# Minibinder design against a putative Paracoccaceae kinase

The target is a putative kinase from Paracoccaceae.

Target sequence: MIDWTQVDEMKLEMGTGFNEVVSMFLDEVGEVIARLESGADPETLGADLHFLKGATLNLGFSDFADMCESGERLVQQDRGDAVDIDALLVCYRASREVFCARLALNAA

Starting minibinder sequence: SMALIVLLGVRQLFKEAGLRGALMGGLIVAAKKINKIQKATGSDDDLTADDIEEVFDEVKENFPQLKDSPDYRRAAKKQKNKAKAQ

Here is the predicted structure of the unmutated complex.
């Protein structure tokens, strides 16, 4: 679910700024997630999945990032309607919960 | 803390430049530079104005697209002014 080796390396490199950067990443990702929760827009879905893939891979959300990549490929094949948005959201929420709990971050 | 304010400024700089795709990398570069400055001083003291300029200079060196943006200096100045107001 989470690549903890990558997370630990980022934490070491960023020092005290790590929590602030992670919070900002989660904010940026959360804005896109909220759009998907409100209903996927076929015109932006591909770009949103591409952004989510890159951003959440930086957070070590390896399983969610893989789902975003698979969804992005479906959109590229004109199969955007086959993207399982609910499964994506379930995976994101589970990944965020595990991530924040281990790092002792508030899950707001 | 001045570190948070600087990171918020970097966030706004990338968003105003339309570089959302590079934002995460920019935040990582900024956080690493702040960490280096704090370790070099051996202190919990807030970043100086010169330290803040060093952080933004590091970010601009790593993301040349910011140097091409017509608004990057205005965005950086706006965040610098907000930091002084706090």
């Amino acid at each position: 679910m989470i690549d903890w080796t990558q997370v630990d390396e980022m934490k070491l490199e960023m020092g005290t700024g790590f929590n602030e950067v992670v919070s900002m990443f989660l904010d940026e990702v959360g804005e896109v997630i909220a759009r998907l929760e409100s209903g996927a827009d076929p015109e932006t879905l591909g770009a949103d999945l591409h952004f989510l893939k890159g951003a959440t891979l930086n957070l070590g959300f390896s399983d969610f990032a893989d789902m975003c990549e698979s969804g992005e490929r479906l959109v590229q094949q004109d199969r955007g309607d086959a993207v399982d948005i609910d499964a994506l959201l379930v995976c994101y929420r589970a990944s965020r919960e595990v991530f924040c709990a281990r790092l002792a971050l508030n899950a707001a | 803390s001045m570190a948070l304010i600087v990171l918020l400024g970097v966030r706004q700089l990338f968003k105003e430049a339309g570089l959302r795709g590079a934002l995460m990398g920019g935040l990582i570069v900024a956080a690493k530079k702040i960490n280096k400055i704090q370790k070099a001083t051996g202190s919990d003291d807030d970043l100086t104005a010169d330290d803040i300029e060093e952080v933004f200079d590091e970010v601009k060196e790593n993301f040349p697209q910011l140097k091409d943006s017509p608004d990057y200096r205005r965005a950086a100045k706006k965040q610098k002014n907000k930091a002084k107001a706090q």

All structures, and all judgements of whether binding rises, falls or holds, are computed rather than measured.

Step 1. All told, the L4→E, A31→P variant is predicted to bind far more weakly than the starting design, which remains the template (the best design so far). In the template, binder L4 in helix 1 rests against target E20, and binder A31 in helix 2 against target M14. The variant has no reliable bound structure. Proline probably distorts helix 2, and the glutamate may repel target E20.

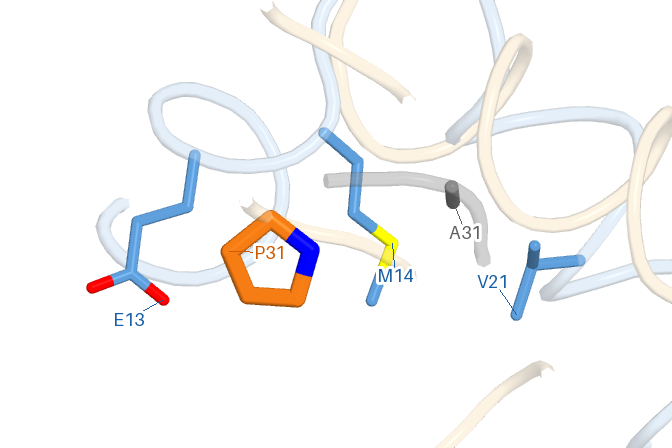
A31→P near target E13, M14 and V21, with the variant overlaid on the template's pose (old side chain gray, new orange, target residues blue). Here and below, any dashes link polar atoms that lie close in one sampled model; some don't hold up in repeat predictions, and the text doesn't count them.

Step 2. Here R11→E, K15→R, L23→M and L27→F lower predicted binding. In the template, binder R11 forms salt bridges with target D27 and E28, binder K15 and L23 also meet E28, and binder L27 lies against target V21, M24 and F25. The variant cannot be placed with confidence. Reversing a charge opposite two acidic residues is a plausible cause, though no substitution is tested alone.

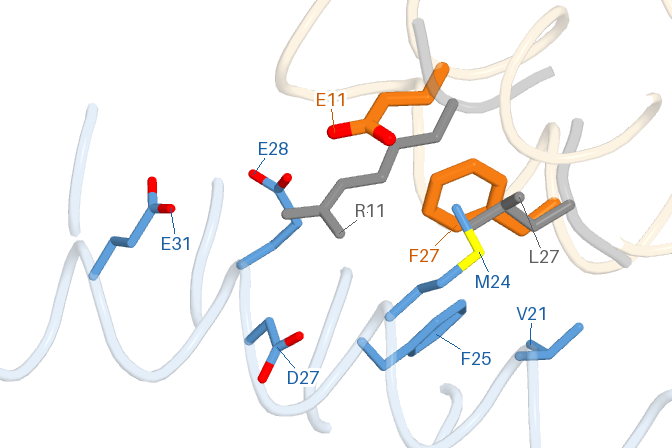
L27→F and R11→E with target V21, M24, F25, D27 and E28.

Step 3. With the template as the baseline, M2→V, L8→E, R20→E and K84→L keep predicted affinity about level, and are not retained. Binder position 20 gives up its salt bridges to target E28 and E31 and now only grazes F51. Removing a positive charge near target R35 may offset the loss. Binder position 8 still touches target M24, while positions 2 and 84 make no lasting contact.

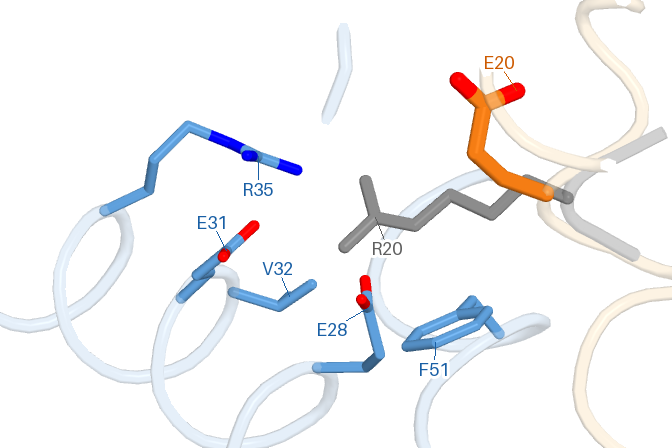
R20→E with target E28, E31, R35 and F51.

Step 4. Introducing L7→V and A31→H into the binder sharply decreases its computed affinity. Binder L7 ordinarily covers target V21 and M24, and valine may be too short to do so. Histidine may crowd the spot where binder A31 meets target M14. Both explanations are tentative, since no dependable pose emerges.

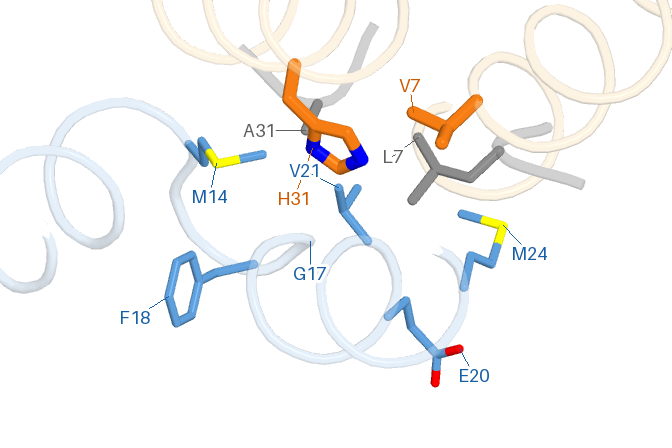
A31→H and L7→V with target M14, G17, V21 and M24.

Step 5. With L4→F, L23→Y, K32→S and N35→M, the binder is expected to bind far less avidly. In the template, binder K32 forms a salt bridge with target E13, and binder N35 hydrogen-bonds to that residue's backbone. Serine lacks the charge and the methionine side chain lacks the donor, while the new rings add bulk where leucines met target E20 and E28. Any of these could matter, and the variant's placement is uncertain.

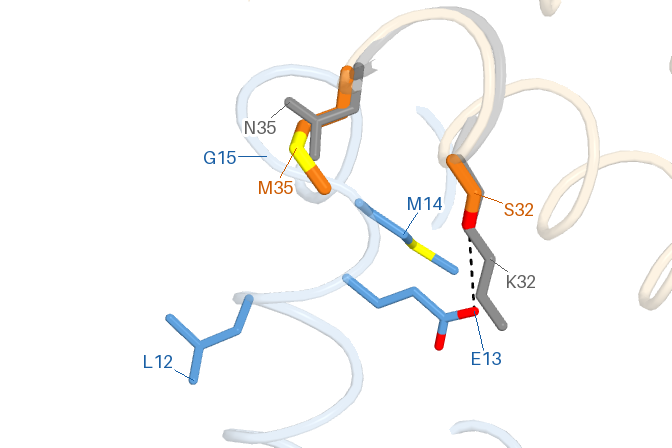
N35→M and K32→S with target L12, E13, M14 and G15.

Step 6. The pair L8→E and D44→E yields a binder predicted to grip the target about as firmly as the template, which stays in place. Binder position 8 now only brushes target M24, and loop position 44 makes no stable contact either way. Together with step 3, this suggests that leucine is dispensable at position 8.

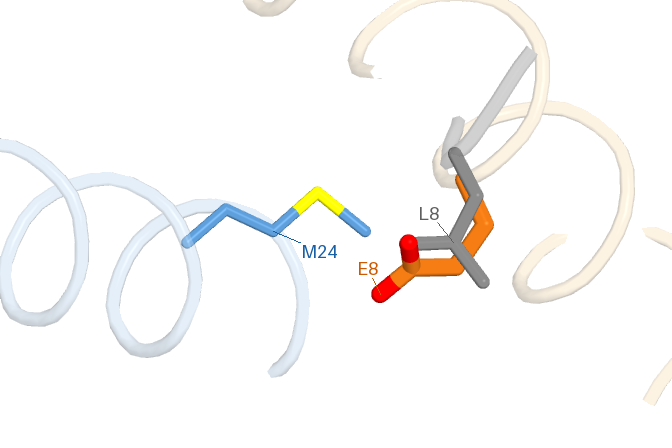
L8→E with target M24.

Step 7. All told, the L8→M, R11→N, K15→I, I28→R variant binds more weakly in the prediction. Binder positions 11 and 15 trade their salt bridges for a hydrogen bond and simple packing with target E28, while position 8 keeps its contact. Binder R28 gains a salt bridge to target E13 but leaves F25, which the isoleucine touched. The new charge pair apparently cannot repay these losses.

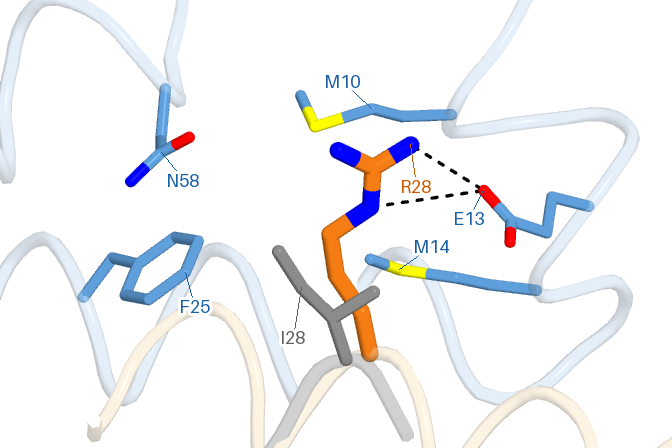
I28→R with target M10, E13, M14 and F25.

Step 8. Here L7→Y and R20→Q lower modelled binding. The tyrosine reaches target G17 and E20 as well as V21 and M24, but binder L8 loses its contact. The glutamine forms none of the arginine's salt bridges and scarcely meets target F51, which binder M24 also leaves. Since losing R20 is tolerated in step 3, the bulky tyrosine is the likelier cause.

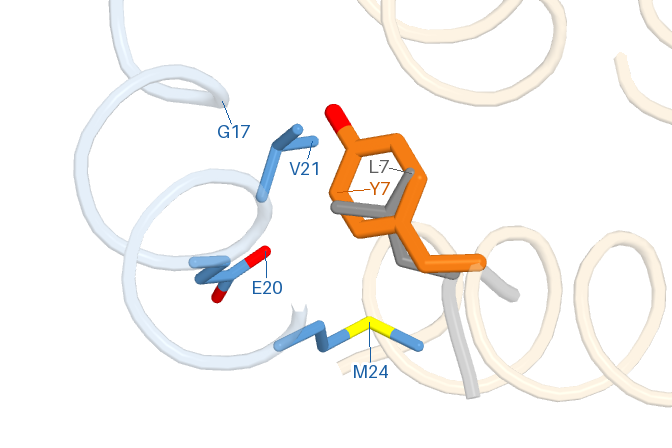
L7→Y with target G17, E20, V21 and M24.

Step 9. With the template as the baseline, G21→D and M24→I greatly raise predicted affinity, and the variant becomes the template. Binder D21 reaches target H50, where glycine made no lasting contact. Binder I24 keeps target F25 and A55 and exchanges E28 and F51 for N58. Binder R20 now forms a salt bridge with target D48 and a hydrogen bond to the A47 backbone, although binder L27 and I28 leave target F25. Helix 2 seems to settle into a better fit, but the credit cannot be divided between the substitutions.

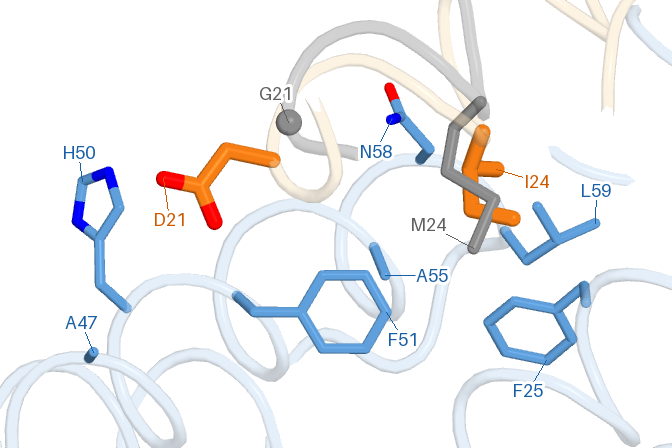
M24→I and G21→D with target F25, H50, F51, A55 and N58.

Step 10. Introducing A31→M and N35→T greatly decreases predicted affinity relative to the new template. Binder T35 still hydrogen-bonds to the target E13 backbone and adds a bond to that of M14. Binder M31 extends beyond target M14 and G17 to V21, which binder L27 loses. The methionine probably intrudes on a close fit, so added contacts need not mean a better interface.

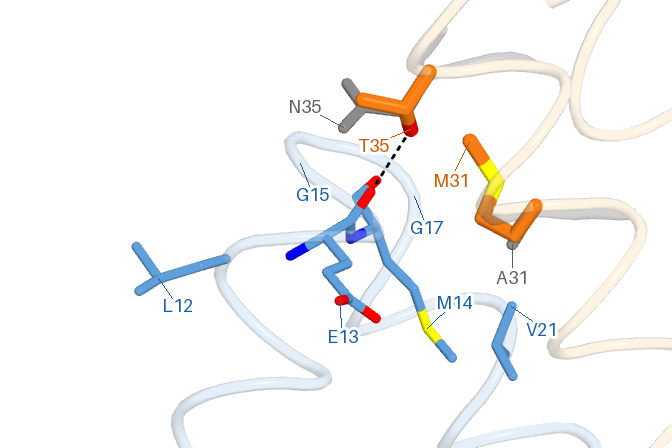
N35→T and A31→M with target E13, M14, G17 and V21.

Step 11. With L8→E, R20→E, I24→F and E58→R, the binder is expected to bind much less avidly. Binder position 20 loses its bonds to target A47 and D48. Binder F24 touches the same target residues as the original methionine, and binder L27 and I28 return to target F25, with I28 leaving target M10 and N58. The arrangement from step 9 thus appears undone. Binder position 8 keeps its contact, and position 58 has none.

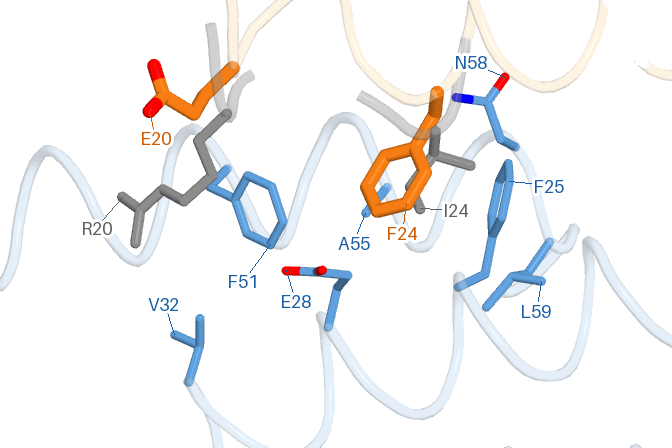
I24→F and R20→E with target F25, E28, F51, A55 and N58.

Step 12. The pair L7→I and I24→V yields a binder predicted to grip less firmly than the template. Binder position 7 keeps target M24 but loses E20 and V21, suggesting that leucine's shape matters as well as its hydrophobicity. Binder V24 still meets target F25, A55 and N58, though the smaller side chain may fill that space less well.

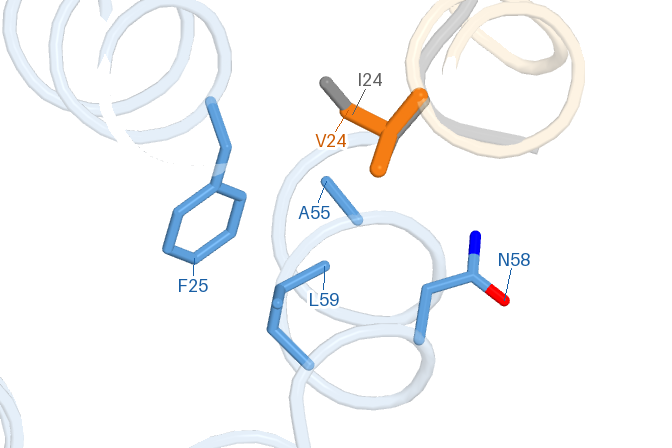
I24→V with target F25, A55, N58 and L59.

Step 13. All told, the A3→P, D51→E, D71→N, A76→L variant is predicted to bind more strongly, and it becomes the template. These binder positions lie in helices 1, 3 and 4, and none holds a contact with the target before or after. Binder I24 no longer touches target N58, but the contacts do not explain the gain.

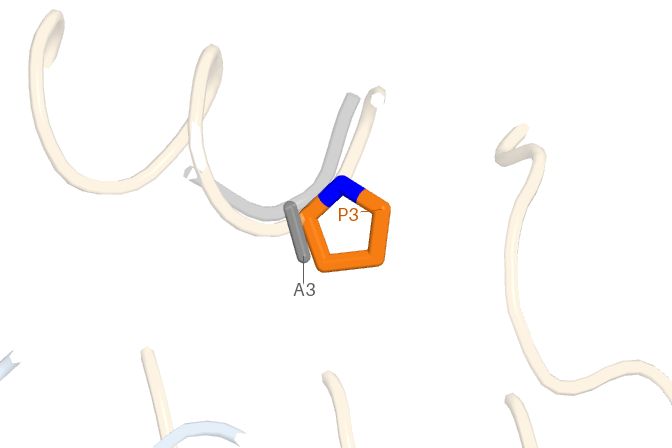
A3→P, with no target residue close enough to draw.

Step 14. Here R11→E, R20→Q, L23→T and N35→G lower predicted binding steeply. Binder E11 puts a negative charge beside target E28, replacing a salt bridge, and binder Q20 loses target A47, D48 and F51. Binder T23 hardly reaches target E28, and binder G35 lacks the asparagine's hydrogen bonds to the target L12 and E13 backbone. New hydrogen bonds from binder Q38 and K39 apparently cannot compensate.

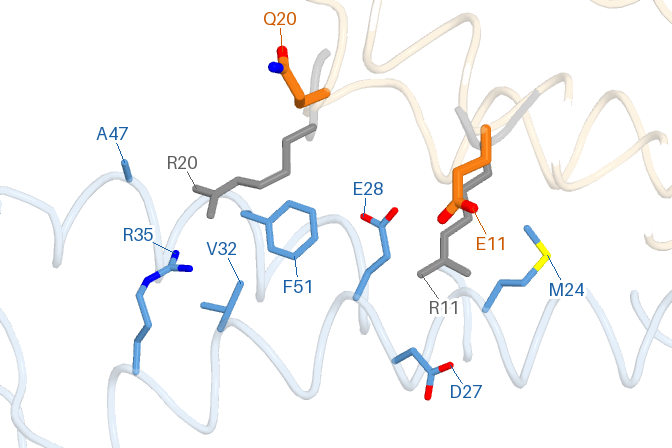
R20→Q and R11→E with target M24, E28, R35, A47 and F51.

Step 15. With the template as the baseline, L4→Y, R11→Y, I28→A and N35→L greatly lower computed affinity. They remove the charge that pairs with target E28, most of the side chain covering target M10, M14 and N58, and the amide that bonds to the target backbone. They also add a ring where leucine met target E20. No trustworthy complex results, so the share of each is unknown.

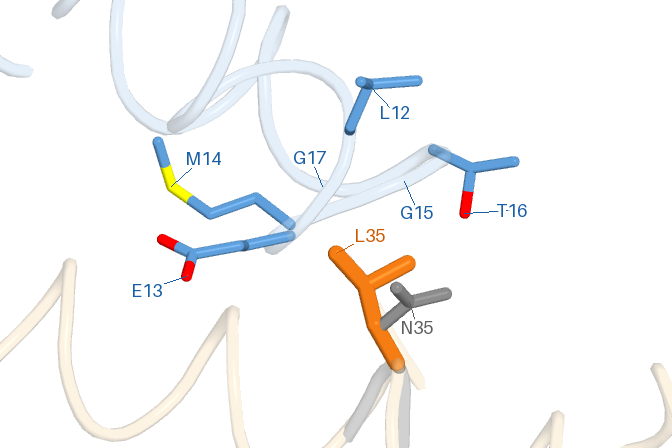
N35→L near target L12, E13 and M14, with the variant overlaid on the template's pose.

Step 16. Introducing G9→A and Q65→E into the binder leaves its predicted affinity essentially unchanged, and neither is carried forward. Position 9 in helix 1 and position 65 in a loop make no sustained contact with the target in either design, which is consistent with the result.

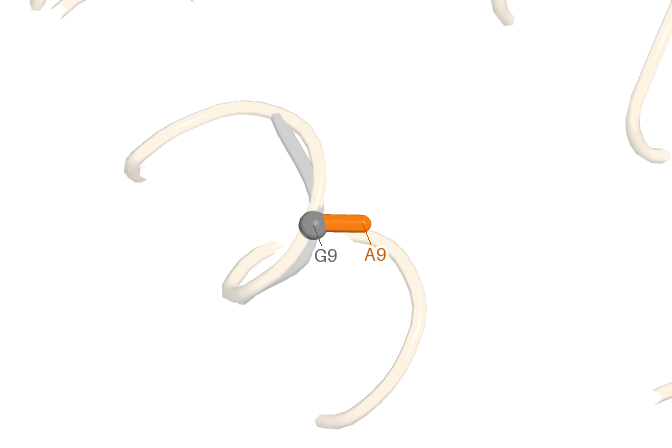
G9→A, with no target residue close enough to draw.

Step 17. With R20→G, D21→S, L27→R and E51→D, the binder is expected to bind far less avidly. Binder G20 loses the bonds to target A47 and D48. Binder R27 leaves target V21 and pairs with target E28, while binder K15 loses its own bridge to that glutamate. The arginine may therefore merely displace a charge pair at the cost of hydrophobic packing. Binder S21 still touches target H50, and binder position 51 stays off the interface.

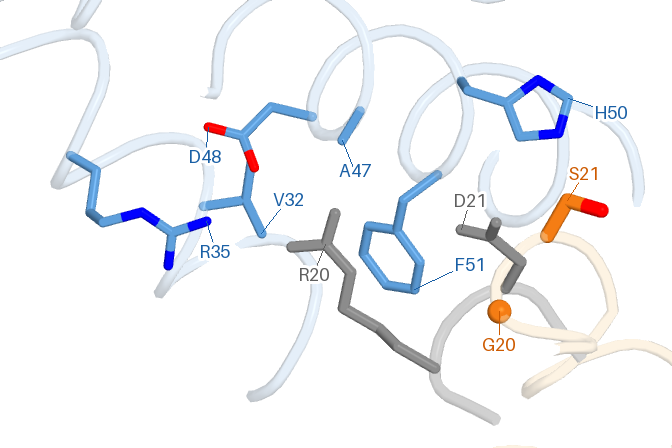
R20→G and D21→S with target R35, A47, D48, H50 and F51.

The best design overall is the template from step 13, carrying A3→P, G21→D, M24→I, D51→E, D71→N and A76→L. It is predicted to bind far better than the starting design, with a confidently modelled interface.

Final sequence: SMPLIVLLGVRQLFKEAGLRDALIGGLIVAAKKINKIQKATGSDDDLTADEIEEVFDEVKENFPQLKDSPNYRRALKKQKNKAKAQ

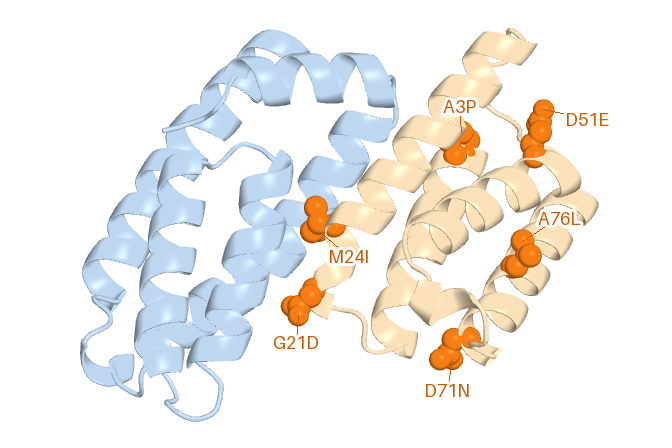
The final complex, with the target pale blue, the binder pale orange and side chains that differ from the start as orange spheres.

The predictions favor a binder whose helix 2 lays aliphatic side chains (I24, L27, I28 and a small A31) over target M10, M14, V21, M24, F25 and A55. Polar residues flank this strip. At one end, binder R20 engages target A47, D48 and F51, and binder D21 meets target H50. At the other, binder K32 and N35 hold target E13 and the nearby backbone. On helix 1, the predictions favor leucine at position 7 and positive charges at 11 and 15 facing target E28, while position 8 is tolerant.

Because the substitutions come in groups, preferences at single positions are inferences. The predictions favor avoiding proline or bulk at binder position 31, arginine at 27 or 28, an acid at 11, and the loss of asparagine at 35. Once D21 and I24 are in place, they also favor leaving both R20 and I24 unchanged.